# Substitutions in a nanobody modelled against an Actinomycetes deaminase

The target is a deaminase from Actinomycetes: MRKVVVSQILSLDGRITGPGGDVMVMPFDDGFSDNNAELLRGAGTVLLGRTTFEGFRDYWPDVRDDPDQPELEREISRLNWAVDKVVVSDTLTAEDTEPWSATTRVVPRVQAHEVVRSLREEEGGDVVVFGSHVLWNDLLSHGLVDELHLLFGPGVVGTDGIPAFEDAAPARFRLLDVHRWEGSDLVRLRYAVHPA

The starting binder is a nanobody, numbered sequentially along its chain: QVQLVESGGGLVQPGGSLRLSCAASGFTSAIYGMAWFRQAPGKEREGVSWLWIIYGRATYVDSVKDRFTISRHNANNTVYLQMNMLKPEDTAIYYCAAMTSFGKITDESKYDYWGQGTQVTVSS

A model of the two together, with the target as the first chain:
């Protein structure tokens, strides 16, 4: 059985962006990178929405061989090159997945739940969702998320920011772990998503 | 209202320094990248430096590498271009631009928002 693990950075008041989509309110620091590397080392599949995949595709491929990048960043890039990727999109084509086409499968939204259920029944590393808040909210509402890893940054964005939780029914989760990084204002909370 | 406001241009002697600023405000979409472009008289506009906002990674055209530094100031939503060892060929109008859709950071067509530009003149 493979776990479905969601990793989402957010503000203290639960926003994933600032007003007008300002991402500078989020500390994408060494703690954020360490968390991403940890999850990627254990991942059998990375599951992404279109927008997050495009961001990864446009940034990470060239980091692997960049001598000016720290080793942790280069490791994250190597892990992204190697890992099997599933992208949920009705619009992304196979050509749009270059340079990672050999490890990337594009599935339409109507198939997403069935693909996730099938992945959960396989053997191997976890199914990791990075960001992609529309996707993971949908999975959560259908009982297809096993853990939420919430990285809280130190800021308050306010009501004009995009909320991390959308259309969520009231729910309770069990705290698994709290983690802090030296030199970072991030706090990671790991929650189990289990039926009673 | 979406605005990109450049400042810090001016007249400088060869070998001198300037720091350009770009204040971004009023955006309703995520800013994924910010960049500086320049246009010299009679020439096409060209990219100078690019910053992935999310990742904090900078890229430069070869002619300015090691002389220019793009950076950001988290507290006031400002992106800077520190220009050192300026040469007469750096004379241009410098534009700040913002990318709000994912794409290759160096692809000018992905920059939806542009400032009015600030003049940099390096006298010979």
């Amino acid at each position: 059985m493979r776990k479905v693990v969601v990793s989402q950075i957010l503000s203290l008041d639960g926003r994933i962006t600032g007003p007008g989509g300002d991402v500078m309110v989020m500390p994408f620091d060494d703690g954020f990178s360490d968390n991403n590397a940890e999850l990627l080392r254990g991942a059998g599949t990375v599951l992404l929405g279109r927008t997050t995949f495009e961001g990864f595709r446009d940034y990470w491929p060239d980091v692997r061989d960049d001598p000016d990048q720290p080793e942790l960043e280069r490791e994250i890039s190597r892990l992204n090159w190697a890992v099997d990727k599933v992208v949920v999109s009705d619009t992304l084509t196979a050509e749009d997945t270059e340079p990672w086409s050999a490890t990337t499968r594009v599935v339409p939204r109507v198939q997403a739940h069935e693909v996730v259920r099938s992945l959960r029944e396989e053997e191997g590393g976890d199914v990791v969702v990075f960001g992609s808040h529309v996707l993971w909210n949908d999975l959560l509402s259908h009982g297809l998320v096993d853990e939420l890893h919430l990285l809280f940054g130190p800021g308050v964005v306010g009501t004009d920011g995009i909320p991390a939780f959308e259309d969520a029914a009231p729910a309770r989760f069990r705290l698994l772990d709290v983690h802090r990084w030296e030199g970072s204002d991030l706090v990671r909370l790991r929650y189990a998503v289990h039926p009673a | 209202q979406v605005q990109l406001v450049e400042s810090g241009g001016g007249l400088v002697q060869p070998g001198g320094s300037l720091r350009l600023s770009c204040a971004a405000s009023g955006f309703t979409s995520a800013i994924y990248g910010m960049a500086w472009f320049r246009q010299a008289p009679g020439k096409e506009r060209e990219g100078v430096s690019w910053l992935w906002i999310i990742y904090g990674r900078a890229t430069y055209v070869d002619s300015v590498k090691d002389r220019f530094t793009i950076s950001r100031h988290n507290a006031n939503n400002t992106v800077y271009l520190q220009m050192n060892m300026l040469k007469p060929e750096d004379t241009a109008i410098y534009y700040c631009a913002a990318m709000t859709s994912f794409g290759k950071i160096t692809d000018e067509s992905k920059y939806d928002y542009w400032g009015q530009g600030t003049q940099v003149t390096v006298s010979s």

All structures and effects described here come from prediction rather than measurement, so real binding may differ.

Design 1. The starting nanobody receives A to T at position 30, in CDR1, and T to E at position 106, in CDR3. Predicted binding is improved. Binder A30 only grazes a target loop at G20, G21 and V23, whereas threonine rests against V23 and hydrogen bonds to the G21 backbone. Position 106 has no persistent contact before or after. The new hydroxyl is the likelier cause, although the pair is not separated. This design becomes the current lead.

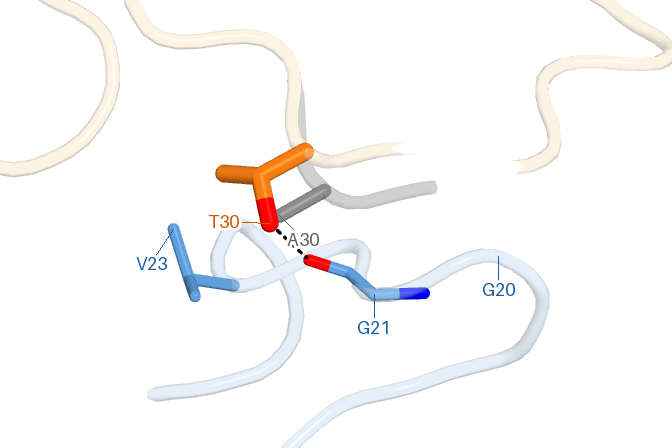
A to T at position 30 beside target G20, G21 and V23, with the old side chain gray, the new one orange and target residues blue. Only one of the repeated predictions is pictured each time, with dashes for its possible hydrogen bonds; only those that persist from model to model count as bonds in the text.

Design 2. Combining S to A at position 29, in CDR1, with R to Q at position 57, in CDR2, is predicted to weaken binding greatly. The nanobody can no longer be placed reliably. In the lead, binder R57 lies along target Y59, V63 and Q69 and forms a salt bridge with D66, which neutral glutamine cannot reproduce. Binder S29 bonds to target G20 through its backbone, which alanine retains, so the lost charge is the stronger suspect.

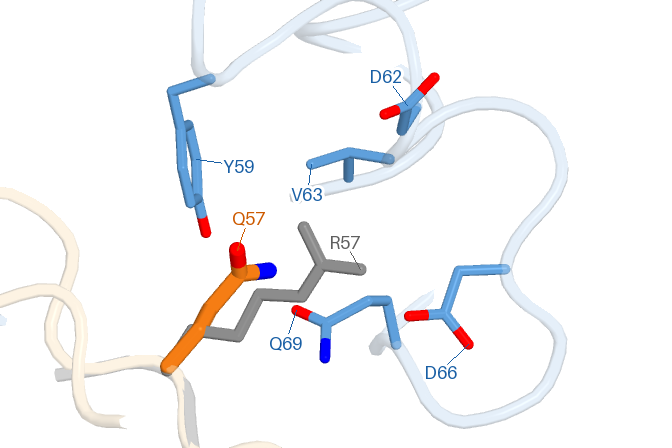
R to Q at position 57, laid onto the lead's pose, with target Y59, D62, V63, D66 and Q69.

Design 3. Here the substitutions are S to T at position 29 and Y to I at position 55, in CDR2. They are computed to be highly unfavorable, leaving no trustworthy binding arrangement. The lead's Y55 sits against target Y59 and W60 and hydrogen bonds to W60. Isoleucine may fit these aromatic rings poorly, or threonine may disturb the backbone bond from binder position 29 to target G20.

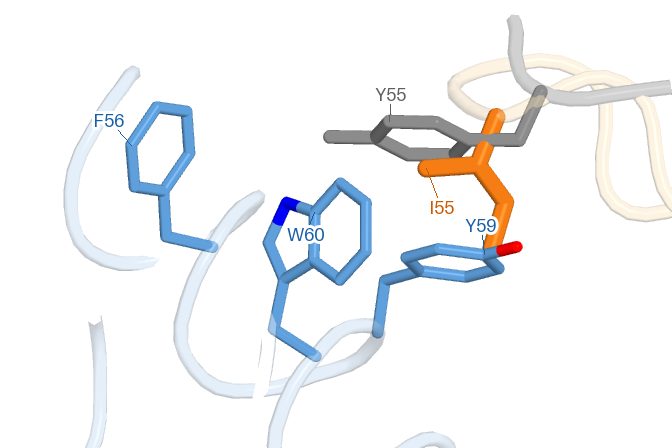
Y to I at position 55, laid onto the lead's pose, with target F56, Y59 and W60.

Design 4. With T to R at position 28, in CDR1, and Y to M at position 55, predicted binding is essentially unchanged. Either residue at binder position 28 only brushes target G20. Methionine gives up the hydrogen bond to target W60 but stays against both Y59 and W60. This suggests that the bond is dispensable and that a flexible, nonpolar chain can substitute for the ring. The lead keeps T28 and Y55.

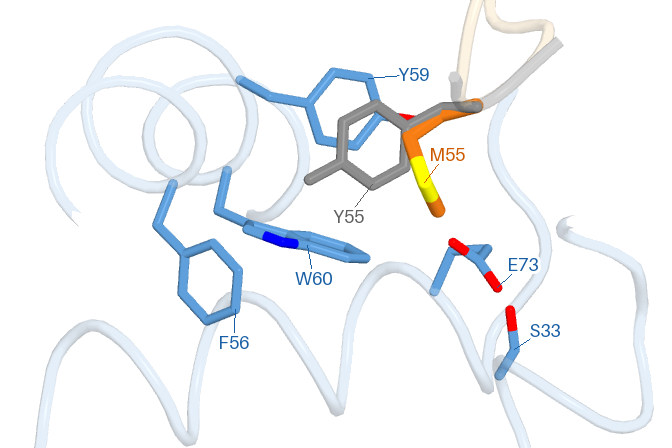
Y to M at position 55, with target S33, F56, Y59, W60 and E73.

Design 5. Introducing I to Y at position 53, in CDR2, and F to Y at position 102, in CDR3, is computed to be unfavorable. Binder residue 53 still meets target M24, and residue 102 still lies on a target helix at T51, E54 and G55. Neither new hydroxyl finds a hydrogen bond partner, but the unchanged contacts do not explain the decline.

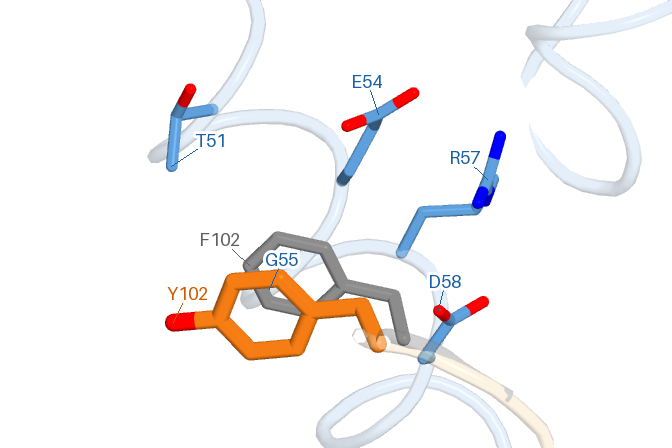
F to Y at position 102, with target T51, E54, G55, R57 and D58.

Design 6. I to Y at position 53 is paired with R to Q at position 57, and predicted binding is sharply reduced. No dependable pose emerges. Tyrosine 53 still allows a pose in design 5, whereas both designs carrying glutamine 57 lose theirs. This points to binder R57 and its salt bridge with target D66 as an anchor, though that substitution is never tested alone.

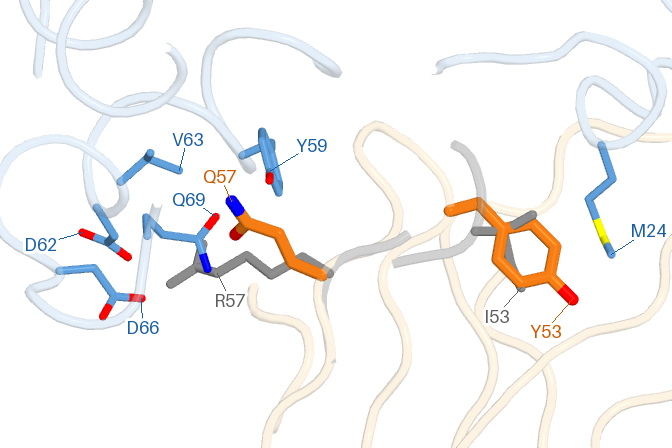
R to Q at position 57 and I to Y at position 53, laid onto the lead's pose, with target M24, Y59, D62, V63, D66 and Q69.

Design 7. A single substitution, F to Q at position 102, is predicted to strengthen binding. Phenylalanine simply rests on target T51, E54 and G55. Glutamine stays against E54 and adds a hydrogen bond to the T51 backbone. Its flexible amide probably reaches a partner that the rigid tyrosine of design 5 does not. The gain belongs to this substitution alone, and Q102 joins T30 and E106 in the current lead.

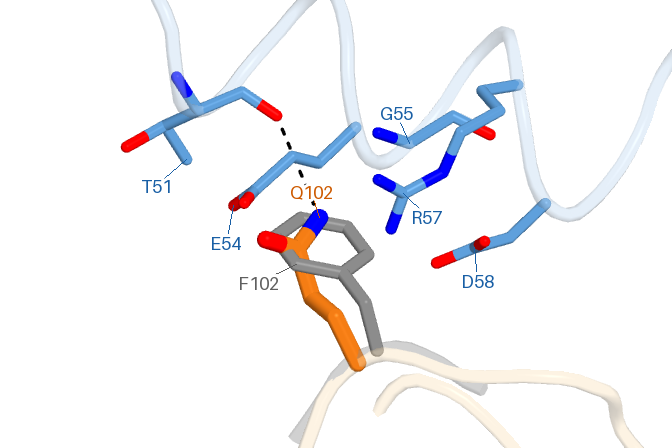
F to Q at position 102, with target T51, E54, G55, R57 and D58.

Design 8. T to G at position 30 comes with W to Y at position 52, in CDR2. The pair is computed to be strongly unfavorable. Glycine merely skims target G20, G21 and D22, and the hydrogen bonds from binder S29 and T30 to that loop disappear. Tyrosine 52 keeps tryptophan's contact with target Y59 and trades close packing on D58 for a bond to its backbone. A loosened CDR1 is a plausible cause, though the smaller ring may contribute.

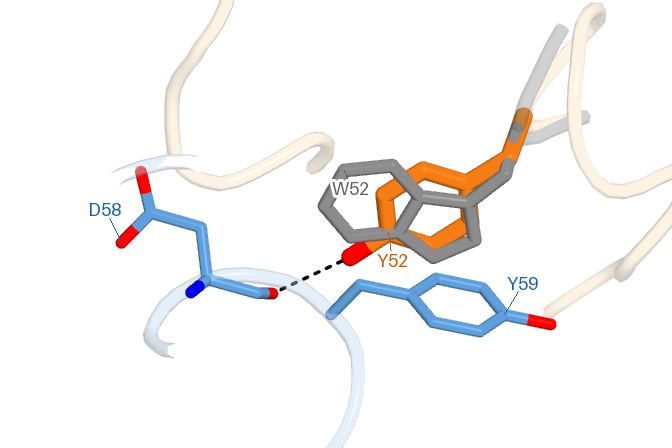
W to Y at position 52, with target D58 and Y59.

Design 9. Making I to K at position 54, in CDR2, and Y to E at position 55 is predicted to weaken binding severely. The model cannot settle on a pose. In the lead, binder I54 nestles against target V23 and F28, while Y55 covers target Y59 and W60. Charged groups would have to shed water against these largely nonpolar surfaces, a cost that probably explains the result.

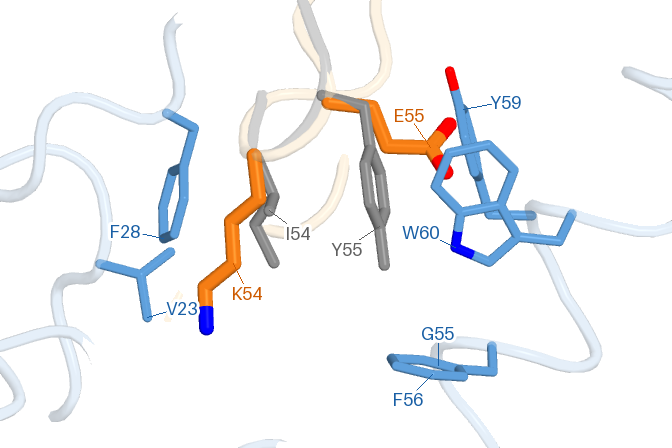
Y to E at position 55 and I to K at position 54, laid onto the lead's pose, with target V23, F28, G55, F56, Y59 and W60.

Design 10. After I to L at position 54 and G to T at position 103, in CDR3, predicted binding is much reduced. Leucine preserves the contacts with target V23 and F28, but threonine loses glycine's backbone hydrogen bond to target D58. Binder Q102 gains a bond to the target G55 backbone, while S29 and T30 lose theirs to the G20–G21 loop. Either substitution may alter the fit enough to affect the distant CDR1.

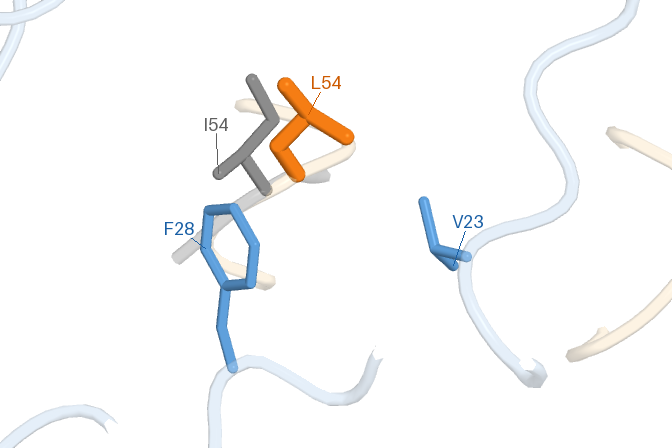
I to L at position 54, with target V23 and F28.

Design 11. The substitutions I to V at position 54 and Y to F at position 55 are computed to be very unfavorable. Valine still touches target V23 and F28, and phenylalanine still touches Y59 and W60, so the contacts offer no clear explanation. Since methionine is tolerated at binder position 55 without a hydroxyl, a looser fit from the shorter valine is one possibility.

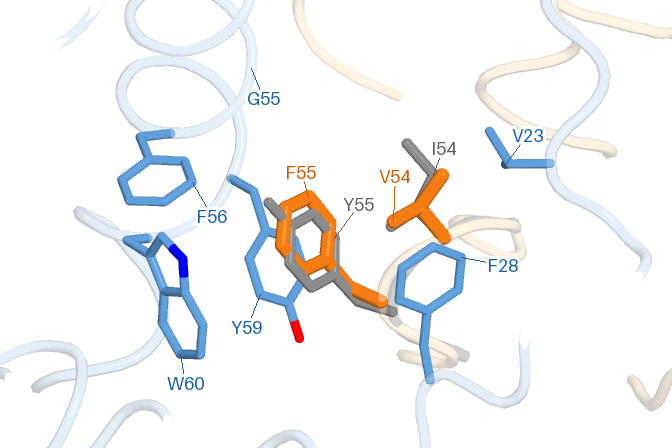
Y to F at position 55 and I to V at position 54, with target V23, F28, G55, F56, Y59 and W60.

Design 12. I to M at position 53, together with M to K at position 99 in CDR3, is predicted to strengthen binding. Methionine 53 touches target M24 more lightly than isoleucine does, and neither residue at binder position 99 holds a lasting contact. The contacts therefore do not account for the gain, and neither substitution can take the credit. Both are carried into the current lead.

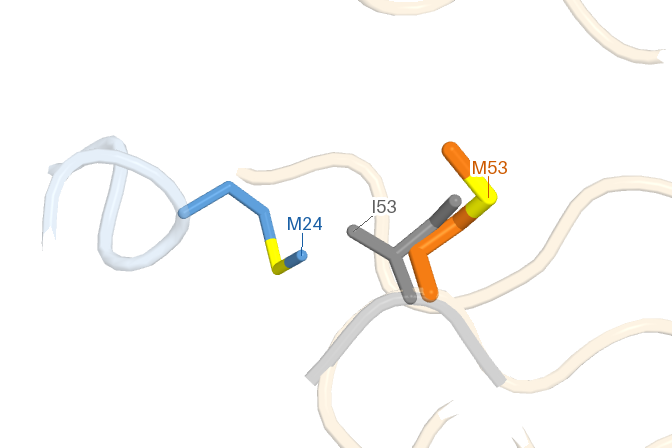
I to M at position 53, with target M24.

Design 13. With M to L at position 53 and E to K at position 106, predicted binding is greatly reduced. Leucine loses the faint contact with target M24. Lysine removes a like-charge pairing between binder E106 and target D62, which might seem helpful. However, binder K104 now pairs with D62, while binder R57 leaves D62, V63 and D66 for a salt bridge with target E73. Displacing that arginine may cost more than the relieved repulsion returns.

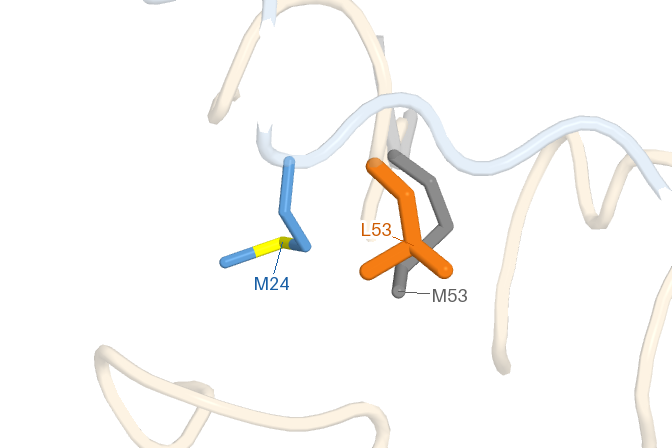
M to L at position 53, with target M24.

Design 14. Y to H at position 55 and G to N at position 103 are predicted to weaken binding markedly. The smaller, more polar histidine keeps target Y59 but loses W60. Asparagine retains the backbone bond to target D58, yet binder W52 no longer rests on that residue. New hydrogen bonds from binder T30 to target D22 and binder Q102 to the target G55 backbone apparently cannot offset the lost packing.

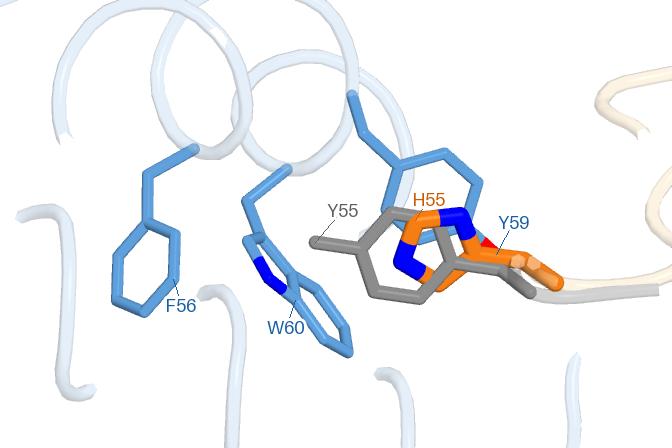
Y to H at position 55, with target F56, Y59 and W60.

Design 15. On its own, Y to P at position 55 is computed to be unfavorable. Proline touches target F56 as well as Y59 and W60, but the nanobody shifts. Binder I54 leaves target F28 and meets T51, T52 and G55, while binder R57 loses V63 and its salt bridge with D62. Proline's compact, constrained ring probably draws CDR2 into a position that suits its neighbors less well.

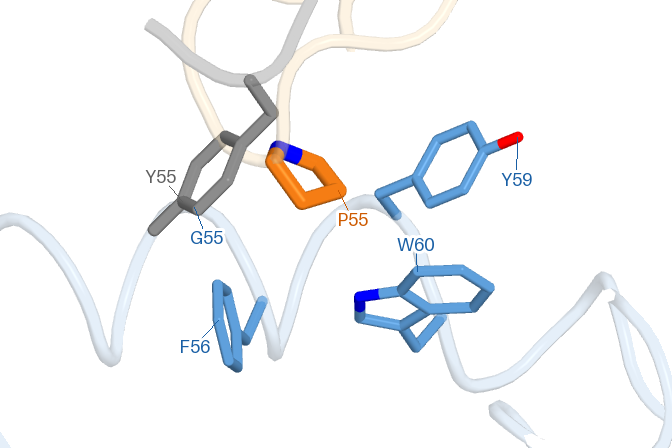
Y to P at position 55, with the old binder laid onto the new pose and target G55, F56, Y59 and W60 drawn.

Design 12 is the best overall, carrying T30, M53, K99, Q102 and E106. Its predicted binding is greatly improved over the start, although confidence in the modelled interface is only moderate.

Its sequence is: QVQLVESGGGLVQPGGSLRLSCAASGFTSTIYGMAWFRQAPGKEREGVSWLWMIYGRATYVDSVKDRFTISRHNANNTVYLQMNMLKPEDTAIYYCAAKTSQGKIEDESKYDYWGQGTQVTVSS

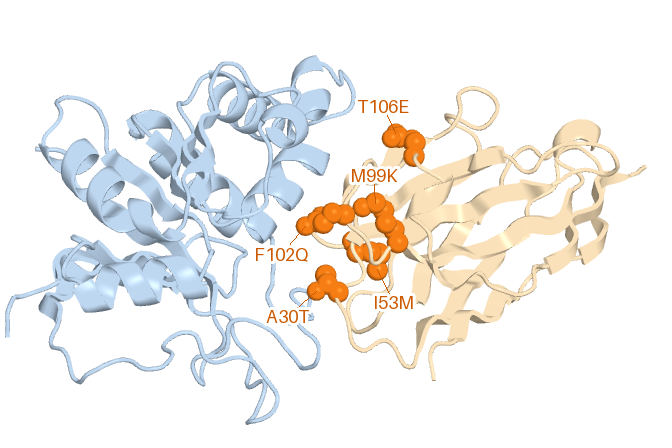
The whole final complex, with the target pale blue, the binder pale orange and side chains that differ from the start as orange spheres.

For this target, the predictions favor a nonpolar CDR2 center with polar contacts around it. Binder W52 covers target D58 and Y59, I54 fits against V23 and F28, and position 55 spans Y59 and W60, with tyrosine or apparently methionine. Binder R57 supplies a long, positive side chain for target D62 and D66. In the framework, K65 pairs with target D68 and R72 rests on M24, though neither is varied.

At the edges, the predictions favor side chains that hydrogen bond to the target backbone: threonine at binder position 30 for G21, and glutamine at 102 for T51. Glycine at binder position 103, whose backbone bonds to target D58, is best retained.

They argue against charges at binder positions 54 and 55, proline at 55, and losing or displacing R57. Even mild replacements of I54 appear only in designs with much weaker predicted binding. Most of these preferences come from paired substitutions, and only glutamine 102 and proline 55 are assessed alone.